Q: The target is an OmpR/PhoB-type domain-containing protein from a Polyangiaceae bacterium.

Target sequence: MLDADSTSMASTDLVFNSSKRDVPTLPAPAHDPIEAPLTELMVAARKLMAAVHIGPGLSPRARAELNQARHLLEALGAAIDSRDLAIDALMVADDGTWFQTQAGRVDVARRGAVRRILAGLSHARLESPGKALTVDELFGIGWPGERIPYESQVRRVYTAVWTLRTLGLEGLLLTRDEGYLLDPKRTVRMVA

Starting minibinder: DRRRRRFRRRFSRADRRRFARLIRRLLTIIATLATTTTTTDDDDDLIAVFRSSLEALLEAFIN

Predicted structure:
């Protein structure tokens, strides 16, 4: 983790700022039935396995059962992570022609600027999580080669961002001082 | 509870049963280790957290 980060602050601070954009370390939302106990489990398991591994006097049978427990824990964690990612991920076509959330699939193939901006935001999210694309960068992505006044560039970018949010990326497409980004705490998968 | 309904959609009934079986096997293994190995007070605390976390997960998957 990641830690504490952004979850980073004292846990109580996250309560004031809404936890929608991240998983707070402290405290976790009480309404998610597995997140807090899974986190506690993985920490306790790591410490316990380390302590028991170096402990004296383990019989061969106890050692075999411990190894089995380790494999089961790894399988459980991987299976939960895989299902969680697959169900809750933002899926985006590599060329930006569609995206998919829990609400369904949205086709943007015929919206040239929106499509290109979605692809750009998605690639930036994978290459540099947390780094926003500026209005200038988004304009260049959405309308390559066009030269229009700056105020018109801003208006087009705002409209494209608003469109993406309305189509389903509200809560995922975030505004930051430098521009816009896809939430670094939500999984994004590009699909060829 | 909206998050619980969303949780049930994330994991099929078959997945939830599979995870519950895995968790029950883990609880059995840790109980056996706790009774057949010498442990310190710190080890006992870790085992308690491990067990209570597994029980919370089990409850989440069977309810």
């Amino acid at each position: 983790m990641l830690d504490a980060d952004s979850t980073s602050m004292a846990s109580t601070d996250l309560v004031f700022n809404s936890s929608k954009r991240d998983v707070p370390t402290l405290p976790a939302p009480a309404h998610d039935p597995i997140e807090a106990p899974l986190t506690e489990l993985m920490v306790a398991a790591r410490k316990l396995m380390a302590a028991v591994h170096i402990g004296p006097g383990l019989s061969p049978r106890a050692r075999a059962e411990l190894n089995q427990a380790r494999h089961l824990l790894e399988a459980l964690g991987a299976a939960i992570d895989s299902r969680d990612l697959a169900i809750d991920a933002l899926m985006v076509a590599d060329d930006g022609t569609w995206f998919q959330t829990q609400a369904g699939r949205v086709d943007v193939a015929r919206r040239g600027a929106v499509r290109r901006i979605l692809a750009g935001l998605s690639h930036a999210r994978l290459e540099s999580p947390g780094k926003a694309l500026t209005v200038d960068e988004l304009f260049g992505i959405g309308w390559p080669g066009e030269r229009i006044p700056y105020e018109s560039q801003v208006r087009r970018v705002y409209t494209a961002v608003w469109t993406l949010r309305t189509l389903g990326l509200e809560g995922l497409l975030l505004t930051r001082d430098e521009g816009y980004l896809l939430d670094p705490k939500r999984t994004v998968r590009m699909v060829a | 509870d909206r998050r619980r309904r969303r949780f049930r959609r994330r994991f099929s009934r078959a997945d939830r049963r599979r995870f519950a079986r895995l968790i029950r096997r883990l609880l059995t293994i840790i109980a056996t280790l706790a009774t057949t190995t010498t442990t310190t007070d710190d080890d006992d605390d870790l085992i308690a957290v491990f067990r209570s976390s597994l029980e919370a997960l089990l409850e989440a998957f069977i309810n």

A: All structures and binding effects here are computed rather than measured, so they may be mistaken.

Q: The first step is p.Phe61Gly. Phe61, in the binder's third helix, rests against target Ile34 and Ile80. What happens?

A: The variant is a poorer predicted binder and cannot be placed reliably on the target. Glycine removes the ring that covered these nonpolar residues and probably loosens the helix too. The starting sequence remains the working design.

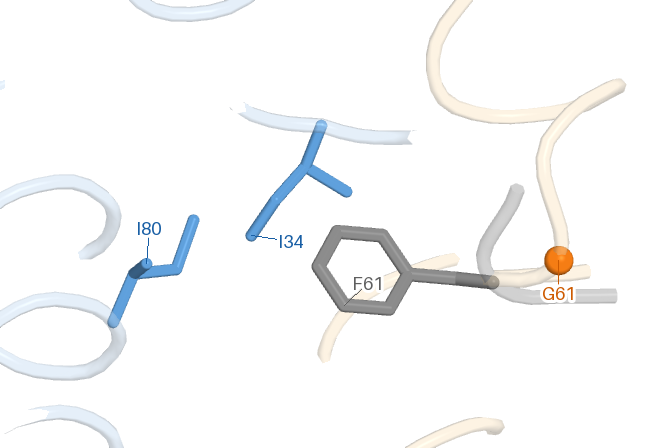
p.Phe61Gly near target Ile34 and Ile80, overlaid on the earlier pose, with the old side chain gray, the new orange and target residues blue. Each close-up shows one of several predicted models, with close polar atoms joined by dashes; the discussion ignores those that don't recur across predictions.

Q: What about p.Arg25Gln, in the second helix, where the arginine lies against target Leu72?

A: Predicted binding is about the same, so the mutation is not kept. Glutamine only grazes Leu72, while binder Leu33 gains contact with target Leu66. Arginine's charge seems dispensable here.

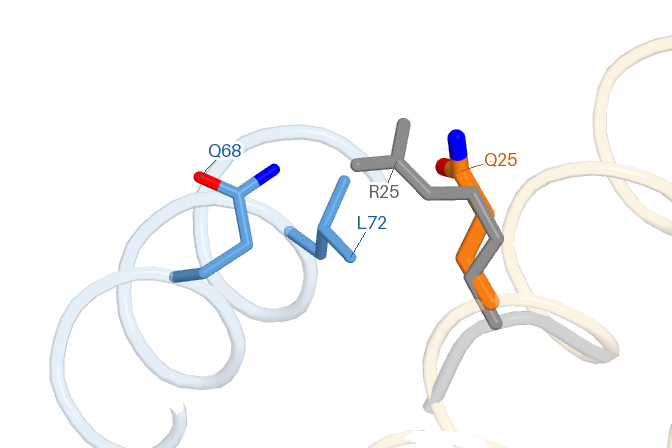
p.Arg25Gln with target Gln68 and Leu72.

Q: Ala60, in the third helix, just brushes target Pro33 and Ile34. How does p.Ala60Leu fare?

A: It makes a comparable predicted binder, and alanine stays. Leucine packs against both residues, and binder Leu33 and Thr37 reach target Leu66 and Leu58. However, binder Phe7 loses target Pro33, so the gains may be offset.

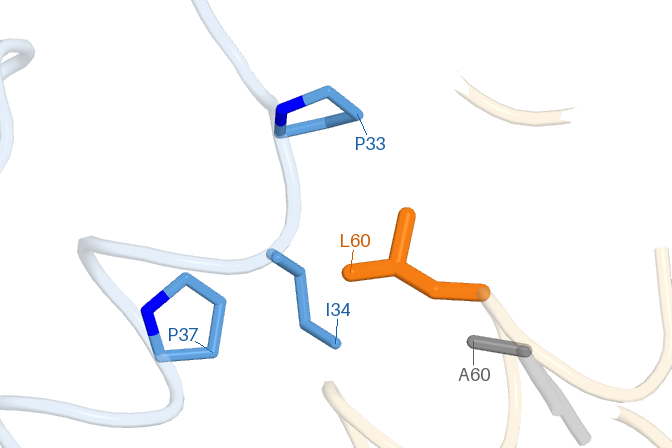
p.Ala60Leu with target Pro33, Ile34 and Pro37.

Q: Next is p.Phe7Leu + p.Leu33Trp. Phe7, in the first helix, covers target Pro33 and Ile34; Leu33, in the second, lightly touches target Ala62 and Leu66.

A: The pair gives a poorer predicted binder with an uncertain placement, and is dropped. Tryptophan may be too bulky, or leucine may cover less than the ring did; their effects cannot be separated.

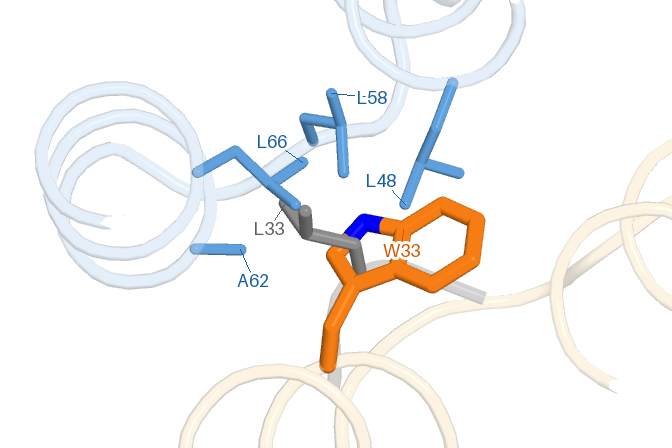
p.Leu33Trp with target Leu48, Leu58, Ala62 and Leu66.

Q: And p.Phe7Tyr alone, changing that same ring beside target Pro33 and Ile34?

A: The prediction hardly moves, and the working design keeps Phe7. Tyrosine makes no consistent contact with the target, which suggests that this patch of packing is not essential.

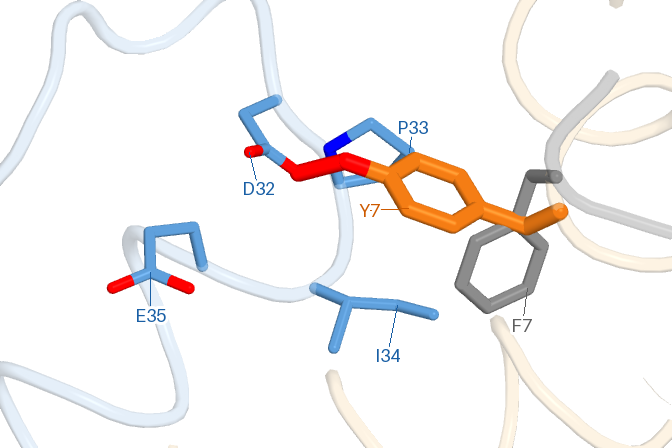
p.Phe7Tyr with target Asp32, Pro33, Ile34 and Glu35.

Q: Arg10, in the first helix, forms a salt bridge with target Asp84, a backbone hydrogen bond with Arg83 and a contact with Ile87. What does p.Arg10Trp do?

A: It yields a poorer predicted binder, with no dependable pose, so arginine stays. Tryptophan cannot pair with Asp84's charge, and its rigid bulk may fit badly where a flexible chain lay.

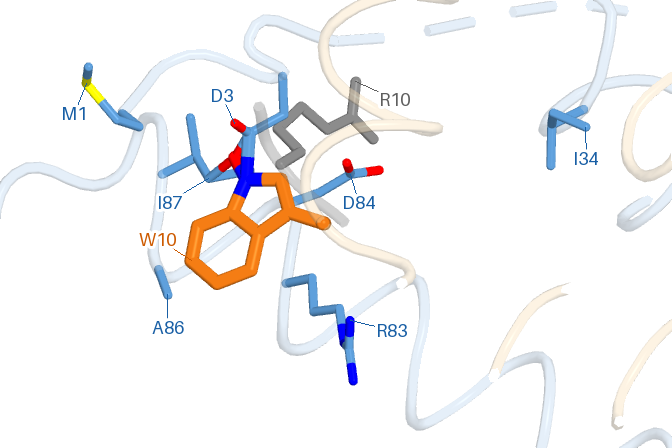
p.Arg10Trp with target Met1, Asp3, Ile34, Arg83, Asp84, Ala86 and Ile87.

Q: Phe11, in the loop after the first helix, packs against target Ile34, Ile80 and Arg83. What comes of p.Phe11Tyr?

A: This is a better predicted binder and becomes the working design. The ring still meets Ile34 and Arg83, and tyrosine adds a hydrogen bond to Asp84. That bond probably outweighs the packing lost with Ile80 and between binder Phe50 and target Ala44.

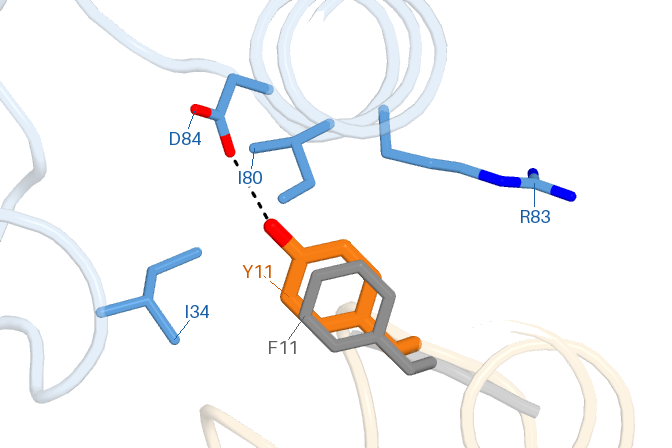
p.Phe11Tyr with target Ile34, Ile80, Arg83 and Asp84.

Q: Now p.Tyr11Phe + p.Arg17Ala. Tyr11 has the contacts just described, while Arg17, in the second helix, has no consistent target partner.

A: The result is a poorer predicted binder that finds no convincing pose, and both mutations are discarded. Losing the hydrogen bond to Asp84 plausibly contributes. Yet the starting design had a defined pose with Phe11, so Arg17 may matter indirectly.

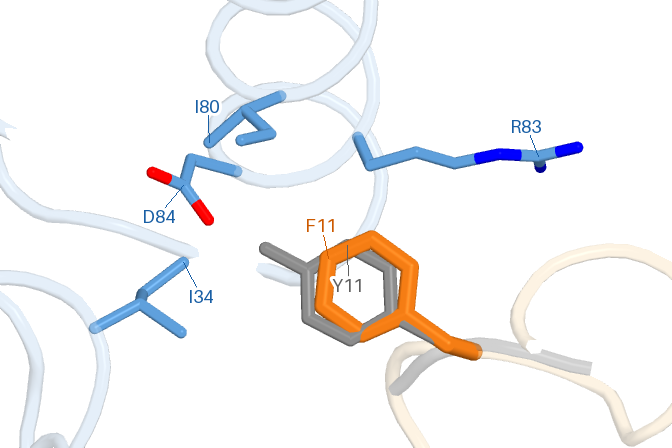
p.Tyr11Phe, overlaid on the earlier pose, with target Ile34, Ile80, Arg83 and Asp84.

Q: Asp43, early in the third helix, only skims target Ala51. How about p.Asp43Ile?

A: Isoleucine makes it a better predicted binder and is carried forward. It touches Leu48 and Ala51 only lightly, so contacts explain little. Removing a charge from beside this nonpolar surface may be what helps.

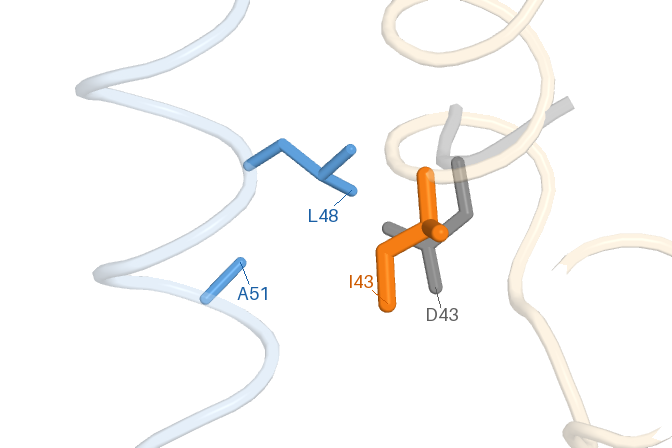
p.Asp43Ile with target Leu48 and Ala51.

Q: Consider p.Arg25Met + p.Val49Leu. Arg25 lies against target Leu72, and Val49, in the third helix, against target Ala44.

A: Together they make a far poorer predicted binder, and neither is kept. Both new residues hold the same partners, and binder Arg3 gains packing with target His31, so contacts do not explain the drop. Glutamine was tolerated at position 25, but that does not establish which mutation is responsible.

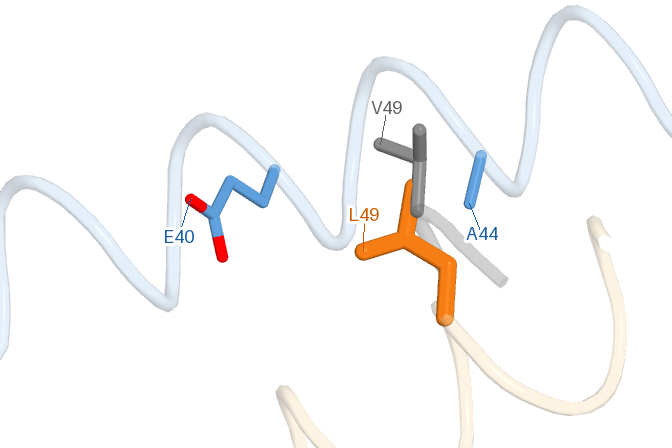
p.Val49Leu with target Glu40 and Ala44.

Q: Asp15, in the second helix, forms a salt bridge with target Arg83. What follows from p.Asp15Ser?

A: A poorer predicted binder, so aspartate is retained. Serine hydrogen-bonds to Arg83, and binder Arg3 packs against target His31, but a neutral hydroxyl apparently cannot replace the charge pairing.

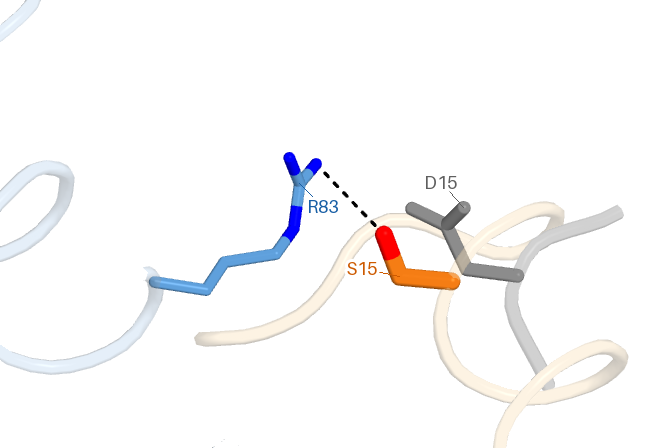
p.Asp15Ser with target Arg83.

Q: Take p.Thr32Ser + p.Thr37Leu. Thr32, in the second helix, touches target Glu65; Thr37, in the following loop, touches target Leu58.

A: The combination is a better predicted binder, and both enter the working design. Ser32 hydrogen-bonds to Arg61 and Glu65, while Leu37 settles against Val52. Binder Ile23 and Leu33 gain target Leu76 and Glu65, respectively, though Tyr11 loses target Ile34. Each new side chain seems suited to its partners, but neither can be credited alone.

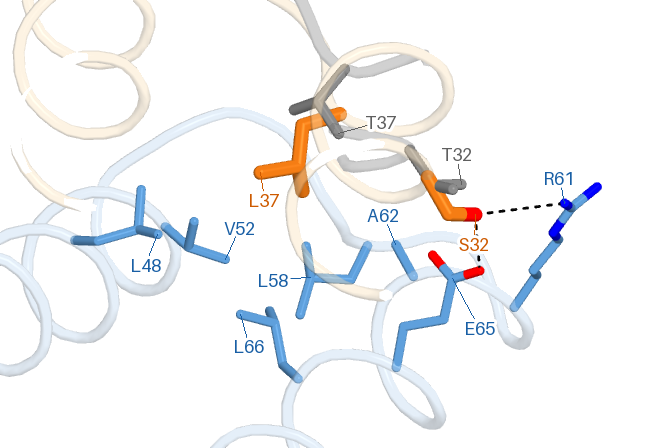
p.Thr32Ser + p.Thr37Leu with target Leu48, Val52, Leu58, Arg61, Ala62, Glu65 and Leu66.

Q: Ile30, in the second helix, makes glancing contact with target Leu48. What is the effect of p.Ile30Phe?

A: It produces a poorer predicted binder and is set aside. The ring meets Ala69, binder Leu46 and Phe50 gain target Ala44, and Phe50 also reaches Leu48. But binder Leu37 loses target Val52, so the added bulk may shift the helices unfavorably.

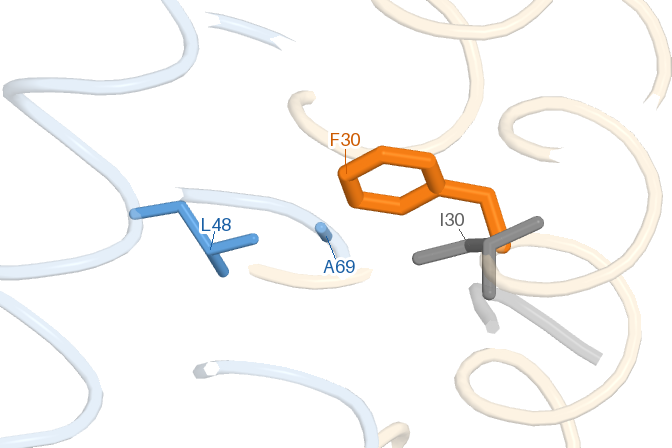
p.Ile30Phe with target Leu48 and Ala69.

Q: Phe50, in the third helix, sits against target Leu41, Ala45 and Leu73. What about p.Phe50Met?

A: With methionine, the design is a better predicted binder, and the mutation stays. Met50 gives up Leu73 but covers Leu41, Ala44, Ala45 and Leu48. Binder Arg3, Ile43 and Leu46 also gain packing with target His31, Leu48 and Ala44, respectively. A flexible chain probably lets the helix seat more closely.

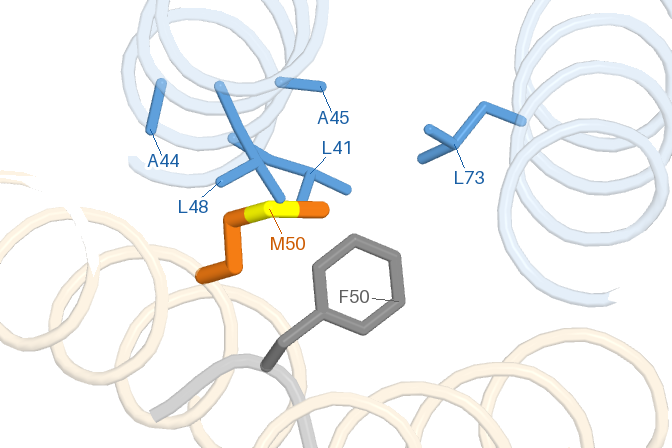
p.Phe50Met with target Leu41, Ala44, Ala45, Leu48 and Leu73.

Q: Ile29, in the second helix, contacts target Glu65, Gln68 and Ala69. How does p.Ile29Leu compare?

A: Predicted binding is essentially unchanged, so isoleucine remains. Leucine reaches the same residues, suggesting that either shape fits.

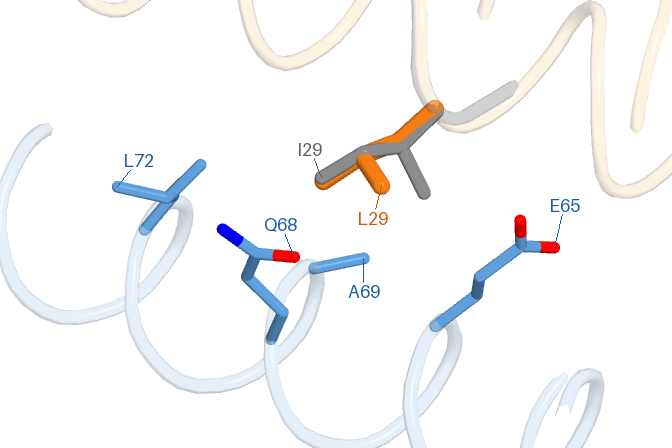
p.Ile29Leu with target Glu65, Gln68, Ala69 and Leu72, the old binder overlaid on the new pose.

Q: Which design comes out best overall?

A: The one carrying p.Phe11Tyr + p.Thr32Ser + p.Thr37Leu + p.Asp43Ile + p.Phe50Met. It is a far better predicted binder than the start, with a confidently modelled interface.

Its sequence: DRRRRRFRRRYSRADRRRFARLIRRLLTIIASLATTLTTTDDIDDLIAVMRSSLEALLEAFIN

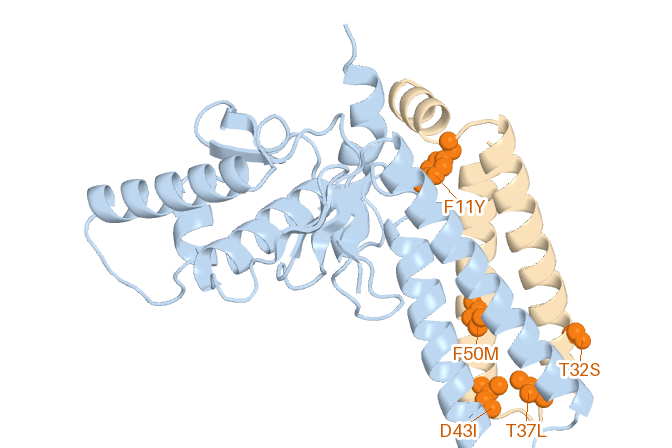
The whole final complex, with the target pale blue, the binder pale orange and side chains that differ from the start as orange spheres.

Q: What does this target want from a binder?

A: The predictions favor a nonpolar core with polar partners at its edges. Binder Phe19, Leu22, Ile23, Leu26 and Ile29 cover the target helix from Glu65 to Ile80. Ile43, Leu46, flexible Met50, Leu54 and Leu57 cover the target's Pro37 to Leu48 stretch, and Phe61 supplies a ring against target Ile34 and Ile80.

At one edge, target Arg83 and Asp84 favor acidic Asp15, hydrogen-bonding Tyr11 and arginine over tryptophan at binder position 10. At the other, the binder's small polar Ser32 and nonpolar Leu37 are favored as a pair, facing target Arg61, Glu65 and Val52.

The predictions argue against glycine at binder position 61, losing the charge at 15, phenylalanine at 30, and the combinations Met25 with Leu49, Leu7 with Trp33, and Phe11 with Ala17. Extra contact alone, as with Leu60, need not improve predicted binding.